User: A tyrosine sits in a loop of the binding site on my target, a bacterial GP-PDE domain-containing protein, among histidines, isoleucines and charged residues. What suits this surface?

The target: MITRPAITQTATHDLSEEQAQKTQPAAARPVGEGRPKRQPDRQQREPALLAHRGLVRHAPENTLPAFAAAVELGLSIELDVYQTSDKQLVVIHDKTVDRTTNGSGEVTKMTLAEIRELDAGSWFHPRYAGLKVPTLEEAFQLIRERQRKPVTIALNMKVISPGIEANIAKLVEKYDMFDQLFAFGQPEDSSKRFKQANPKLRTTEVKIYDSEHFARALKNPLADCLWVGFIPSRDEMSQARKLGKQVWLSLHIGDKRPDIWDKARASQMDGICTDWPLECRLLWRKENATQASNYQSASAMASRNMLIAEMTSDRIESRS

The starting 63-residue minibinder: MVTKEDIFDFLLYDYHENEMDEEDFMRYALNNAGDIFTEEEIEELFKELKDVPIAEVLKRVRR

Folding the sequences together gives this model.
Amino acid sequence: MITRPAITQTATHDLSEEQAQKTQPAAARPVGEGRPKRQPDRQQREPALLAHRGLVRHAPENTLPAFAAAVELGLSIELDVYQTSDKQLVVIHDKTVDRTTNGSGEVTKMTLAEIRELDAGSWFHPRYAGLKVPTLEEAFQLIRERQRKPVTIALNMKVISPGIEANIAKLVEKYDMFDQLFAFGQPEDSSKRFKQANPKLRTTEVKIYDSEHFARALKNPLADCLWVGFIPSRDEMSQARKLGKQVWLSLHIGDKRPDIWDKARASQMDGICTDWPLECRLLWRKENATQASNYQSASAMASRNMLIAEMTSDRIESRS
Amino acid sequence: MVTKEDIFDFLLYDYHENEMDEEDFMRYALNNAGDIFTEEEIEELFKELKDVPIAEVLKRVRR
Repeated sequence: MITRPAITQTATHDLSEEQAQKTQPAAARPVGEGRPKRQPDRQQREPALLAHRGLVRHAPENTLPAFAAAVELGLSIELDVYQTSDKQLVVIHDKTVDRTTNGSGEVTKMTLAEIRELDAGSWFHPRYAGLKVPTLEEAFQLIRERQRKPVTIALNMKVISPGIEANIAKLVEKYDMFDQLFAFGQPEDSSKRFKQANPKLRTTEVKIYDSEHFARALKNPLADCLWVGFIPSRDEMSQARKLGKQVWLSLHIGDKRPDIWDKARASQMDGICTDWPLECRLLWRKENATQASNYQSASAMASRNMLIAEMTSDRIESRS
Repeated sequence: MVTKEDIFDFLLYDYHENEMDEEDFMRYALNNAGDIFTEEEIEELFKELKDVPIAEVLKRVRR
């Protein structure tokens, strides 16, 4: 039996001291001018591509190189957040450090200093030896500095602990990222706690696997976004859009699925989370090129036919 | 060529990567693959295979 992820709660509070120390060098560039466009979306827009834990086929998951690669290529980002024993926000997926570092132990029972001693890169490839587990602030700073236009950030809070929602919200506010970020928590819906921390924080309903779940989520006033495990119909997507809700596809049916990516595109989903975002982008670029070629051939045919009709009309009218 | 067995490996991959509980997995699998598997088949296969390590599932999915 595969057990649910265990979220062992440790008392983690008071990030104000650490935030004050880490916020000083952040604001070098004007913010706000690159904010994502707001609703309504145009029907011709492609879904955004969330690089799951960054560009993970090219760099270690949930590290600054994986995020930099994604952002420089114009991809959006999903990332995973824990809080350390000394209340620092770090970017890592597992409850323990064992799989993605050279160390062992539970993230919530380690200090930031202990975690920063670990090598988070060698497990992936020796060329990444010495990479550190990032702080959330480092990830936000990097994204703000490198994004050419605002990318979407899907933030997965992996632990339930006192004050973590407020600490996340403070960093989102510091980096002016409310419009480009949505947050969700596991295993429990944290939307109420996120909204209490800051009502500008976009929150997300999860565990949406079919149309029944979807219809219920549309009625939830605390859900700005829906994180879904199925491809909604065009009508379901239209209903979400009329309510101002975005709909994002989680990893779906093995993830590397061009047929799924095309279905999500046809339904006009707001985005797709995948380990294969460049492959999906290449697929859609090839499809766009084919459609443009077909349109230009049809347009040339229509223009020629219109010219012939005009010439025939002129001849008939001049004889009459 | 995607076999019926490949599709169940995809569902197991999703179970692990999306951190579903078992009730969520059943709902997910029935909605997304209920035309391929019966509910009983999903239950029997999941009981048999839920403990296969994710690394092994990934190898089969990415073949």

Reply: Comparing each design with the baseline, the best one so far, can suggest an answer. All structures and outcomes here are computed predictions, not measurements.

User: What about Phe10→His, Asn32→Arg and Asp51→Asn in the binder? Phe10 rests on target Ile253, Asn32 hydrogen-bonds to the backbone of target Gly229, and Asp51 has no lasting contact.

Reply: This design ranks far worse than the start and has no reliable pose. Reduced hydrophobic packing or a bulky new charge could be responsible, but the effects cannot be separated.

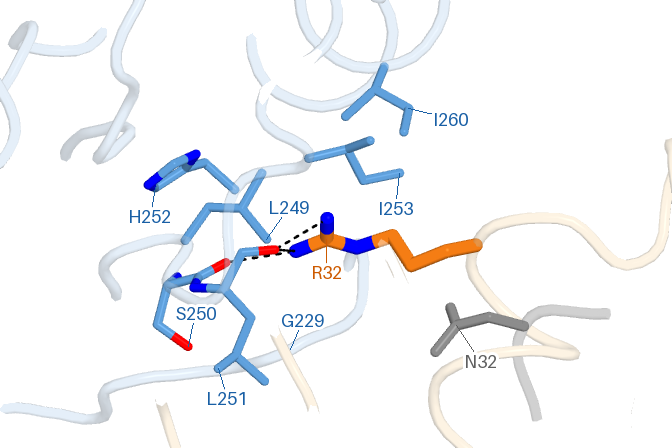
Binder Asn32→Arg, with the old side chain gray, the new one orange, and target residues including Gly229 and Leu251 blue. The close-ups each come from a single predicted structure, whose polar contacts are dashed; the text goes by what most predictions agree on, which may be fewer bonds.

User: And Arg62→Ala? Arg62, in binder helix 4, forms a salt bridge with target Asp275.

Reply: Predicted affinity falls. Alanine makes no consistent contact, so the lost charge pair is the likely cost.

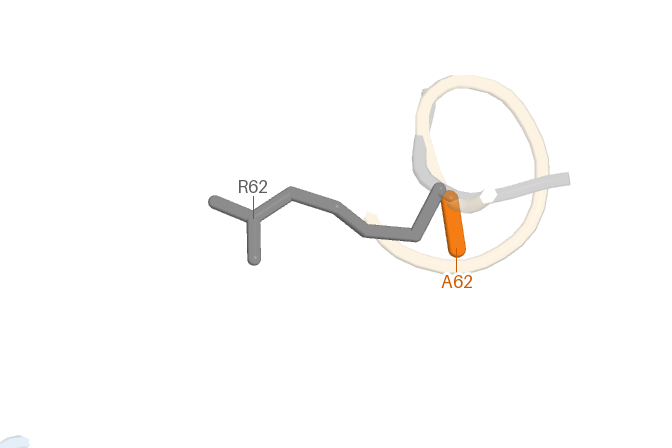
Binder Arg62→Ala, with the old binder laid onto the new pose and no target residue near enough to draw.

User: What does Tyr28→Met do? Tyr28, in binder helix 2, lies against the target's loop tyrosine, Tyr209.

Reply: It ranks far better and becomes the baseline. Met28 keeps Tyr209 and also reaches target Leu251, while binder Glu19 and Arg27 gain packing against target Gln186 and Asp210, respectively. A flexible, nonpolar side chain probably fits here better than a rigid ring.

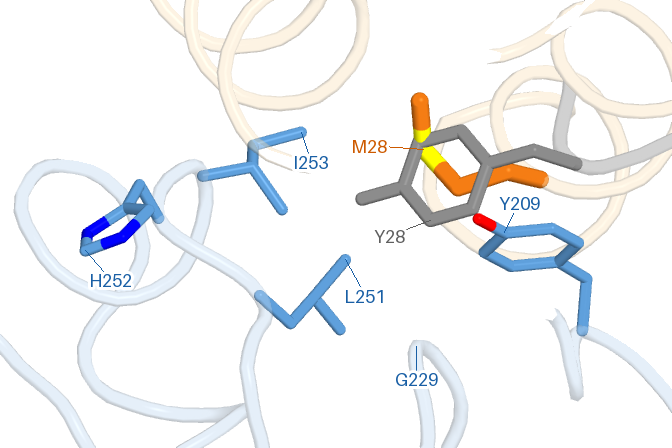
Binder Tyr28→Met beside target Tyr209 and Leu251.

User: With Met28 carried forward, what about Thr3→Tyr, Ala55→Glu and Arg63→Tyr? Thr3 grazes target Ile2, Ala55 rests on target Arg99, and Arg63 brushes target Trp276.

Reply: The design ranks far lower. Tyr63 meets target Val56 and Arg57, but Tyr3 has no stable partner and Glu55 only skims Arg99. The binder shifts, and its Tyr13 and Glu17 lose packing, which may outweigh the new contacts.

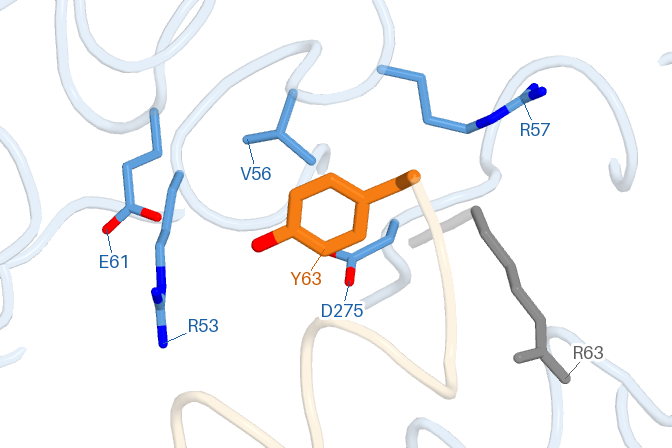
Binder Arg63→Tyr near target Val56 and Arg57.

User: How about Lys4→Val, Tyr13→Phe and Glu19→Val? Lys4 touches target Ile2, Tyr13 hydrogen-bonds to target His52 and Asp275, and Glu19 contacts target Gln186 and Lys207.

Reply: Predicted affinity falls sharply, and the binder's placement becomes uncertain. Phenylalanine lacks tyrosine's hydrogen-bonding hydroxyl, a plausible cause, though either valine may contribute.

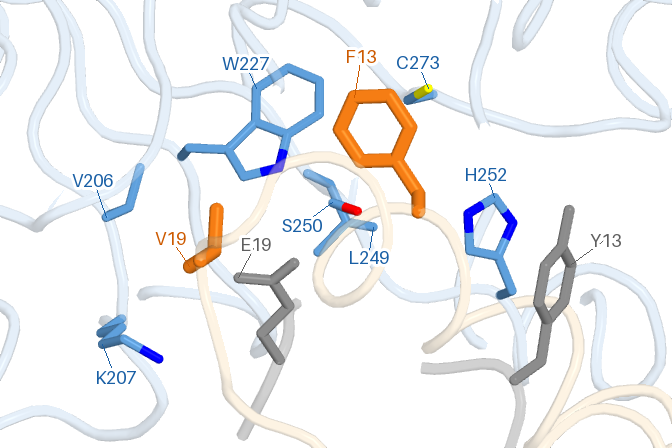
Binder Tyr13→Phe and Glu19→Val, overlaid on the baseline pose near target Lys207, Trp227 and His252.

User: And Val2→Leu? This binder loop residue sits against target Lys256.

Reply: It ranks far worse. Leu2 only grazes target Arg257, the pose moves, and packing on target Asp275, Gln186 and Arg99 is reduced. The longer side chain may not fit the original arrangement.

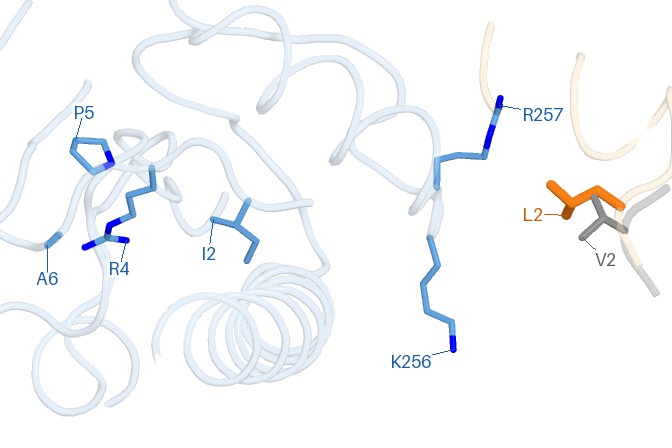
Binder Val2→Leu near target Lys256 and Arg257.

User: What happens with Glu17→Gln, Asp24→Leu and Asn32→Asp? Glu17 pairs with target Arg53 and hydrogen-bonds to target His52. Asp24 touches target Tyr209, and Asn32 contacts target Gly229, Leu251 and Arg257.

Reply: Together they rank far lower, with no dependable pose. Glutamine cannot keep the salt bridge, and aspartate puts a charge beside nonpolar Leu251. Either could hurt, but neither is isolated.

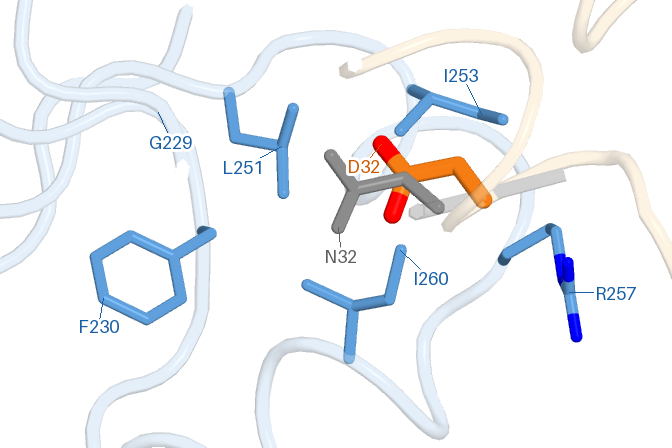
Binder Asn32→Asp, overlaid on the baseline pose near target Gly229, Leu251 and Arg257.

User: What about Asn32→Tyr, Ala55→Glu and Leu58→His? Asn32 bonds to target Gly229, while Ala55 and Leu58 both lean on target Arg99.

Reply: Predicted affinity falls steeply. Tyr32 bonds to the backbones of target Gly229 and Ser250 and packs widely, including on target Phe230 and Ile260. His58 keeps Arg99, but Glu55 loses it, and binder Leu11, Tyr13 and Glu17 all lose packing. Local gains seem to come at the expense of helix 1.

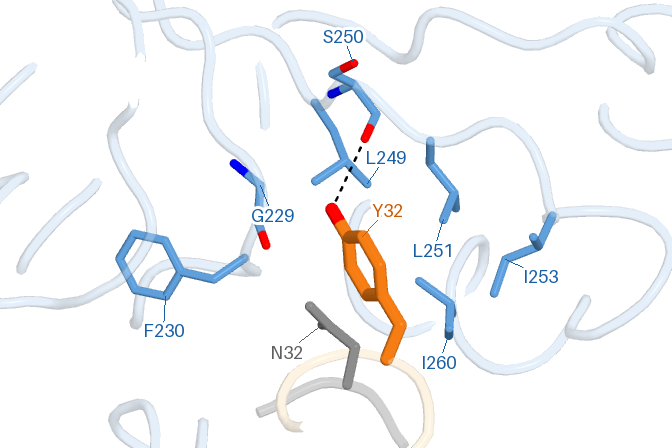
Binder Asn32→Tyr among target Gly229, Phe230, Ser250 and Ile260.

User: And Ile7→Asp? Ile7, in binder helix 1, nestles against target Ile253 and Arg257.

Reply: The design ranks far worse and cannot be placed with confidence. Despite the nearby arginine, this spot probably needs hydrophobic packing, and burying a carboxylate is costly.

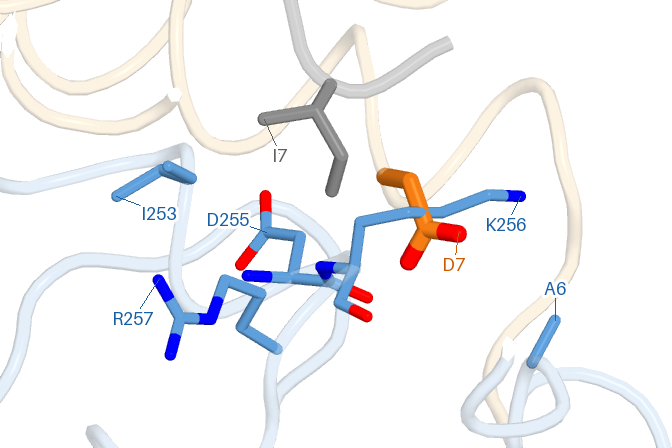
Binder Ile7→Asp, overlaid on the baseline pose near target Ile253 and Arg257.

User: How do Asn18→Lys, Asn32→Ile and Val61→Leu fare? Asn18's backbone bonds to target Lys207, Asn32's side chain bonds to target Gly229, and Val61 brushes target Trp276.

Reply: They rank far below the baseline, without a trustworthy pose. Lys18 might repel Lys207, and isoleucine cannot replace an amide's hydrogen bond, but the cause is unresolved.

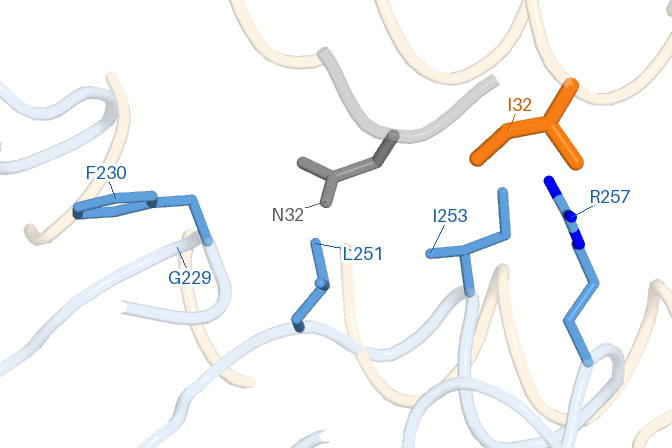
Binder Asn32→Ile, overlaid on the baseline pose near target Gly229 and Leu251.

User: What about Tyr13→Thr alone? Besides bonding to target His52 and Asp275, this helix 1 tyrosine lies against target His252.

Reply: There is a large fall in predicted affinity. Thr13 holds no lasting contact, and the binder shifts, its Glu17 trading packing on target His52 for His93. Threonine is probably too short to reach tyrosine's partners.

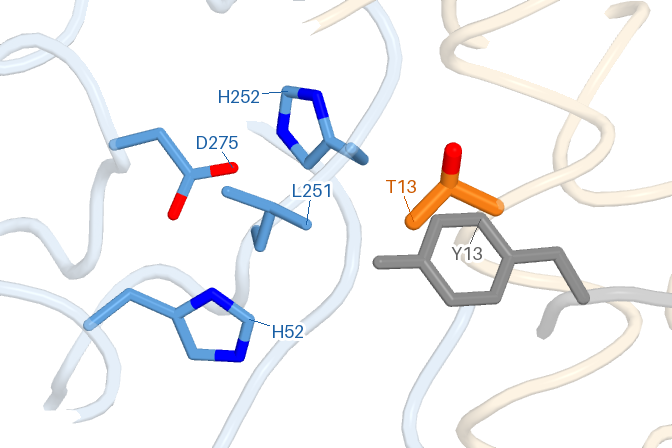
Binder Tyr13→Thr with target His52, His252 and Asp275.

User: And Lys4→Arg, where the helix 1 lysine touches target Ile2?

Reply: It ranks far lower despite keeping the charge. Arg4 finds no regular partner, and binder Tyr13, Glu17 and Asn18 lose contacts. The local change does not readily explain so large an effect.

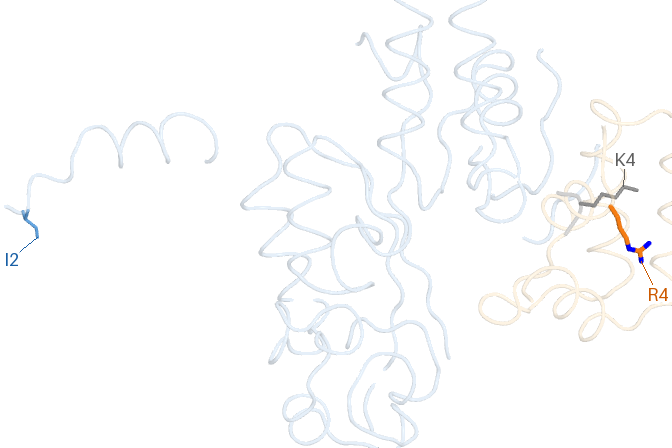
Binder Lys4→Arg beside target Ile2.

User: What of Asp6→Ser, Met20→Arg and Asn32→Glu? Asp6 has no stable contact, Met20 rests on target Tyr209, and Asn32 bonds to target Gly229.

Reply: This combination ranks far worse, leaving the pose uncertain. New charges beside the target's Tyr209 ring and Leu251 may both be unfavorable.

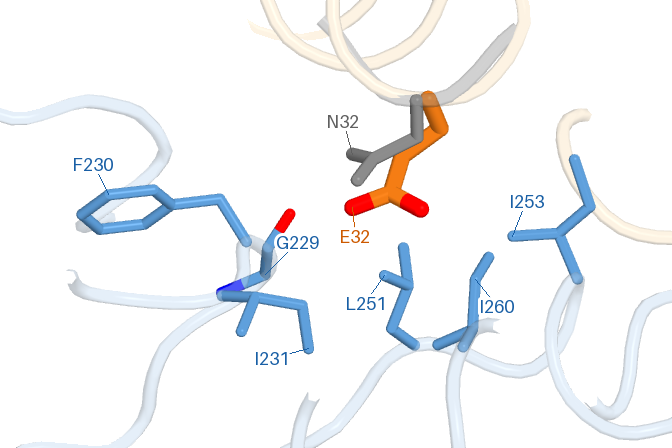
Binder Asn32→Glu, overlaid on the baseline pose near target Gly229, Leu251 and Ile260.

User: How about Phe10→Ala, Asp24→Ser and Glu43→Lys? Phe10 lies against target His252, Ile253, Asp255 and Lys256. Asp24 touches target Tyr209, and Glu43, in helix 3, has no lasting contact.

Reply: Predicted affinity rises, making this the baseline. Ala10 still touches Ile253 and Lys256, and Ser24 keeps Tyr209. Binder Glu17 gains His252, and binder Asn18 bonds to target Tyr209 and Ser250, while some contacts with target Lys207 and Gln186 disappear. A smaller residue may let helix 1 settle differently, but no single substitution can take the credit.

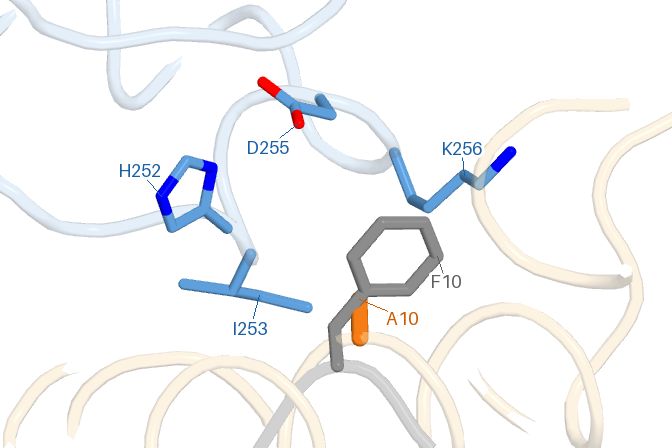
Binder Phe10→Ala near target His252, Ile253 and Lys256.

User: Which design ranks highest overall?

Reply: That one, which carries Tyr28→Met, Phe10→Ala, Asp24→Ser and Glu43→Lys. It ranks far better than the start, with a confidently predicted interface.

Its sequence: MVTKEDIFDALLYDYHENEMDEESFMRMALNNAGDIFTEEEIKELFKELKDVPIAEVLKRVRR

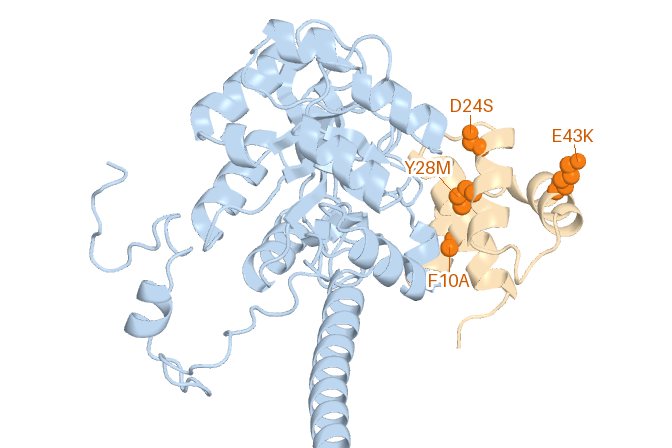
The whole final complex, with the target pale blue, the binder pale orange, and side chains that differ from the start as orange spheres.

User: So what does this target want from a binder?

Reply: The predictions favor nonpolar packing along the target's Tyr209, Leu251 and Ile253. Binder Met20 covers the tyrosine, flexible Met28 the leucine, and Ile7, Ala10 and Leu11 the isoleucine. Position 10 can be small.

They also favor long polar side chains anchored nearby: binder Tyr13 bonding to target His52 and Asp275, an acid at 17 for target Arg53, and arginine at 62 for target Glu61 and Asp275. Binder Glu19, Arg27 and Asp35 add salt bridges to target Lys207, Asp210 and Arg257, respectively. Asparagine is the safest choice at 32, although its replacements all come with other substitutions.

The predictions disfavor an acid at binder position 7, short side chains at 13 or 62, and even the conservative Val2→Leu and Lys4→Arg. Extra contacts seem worth little when they unseat helix 1.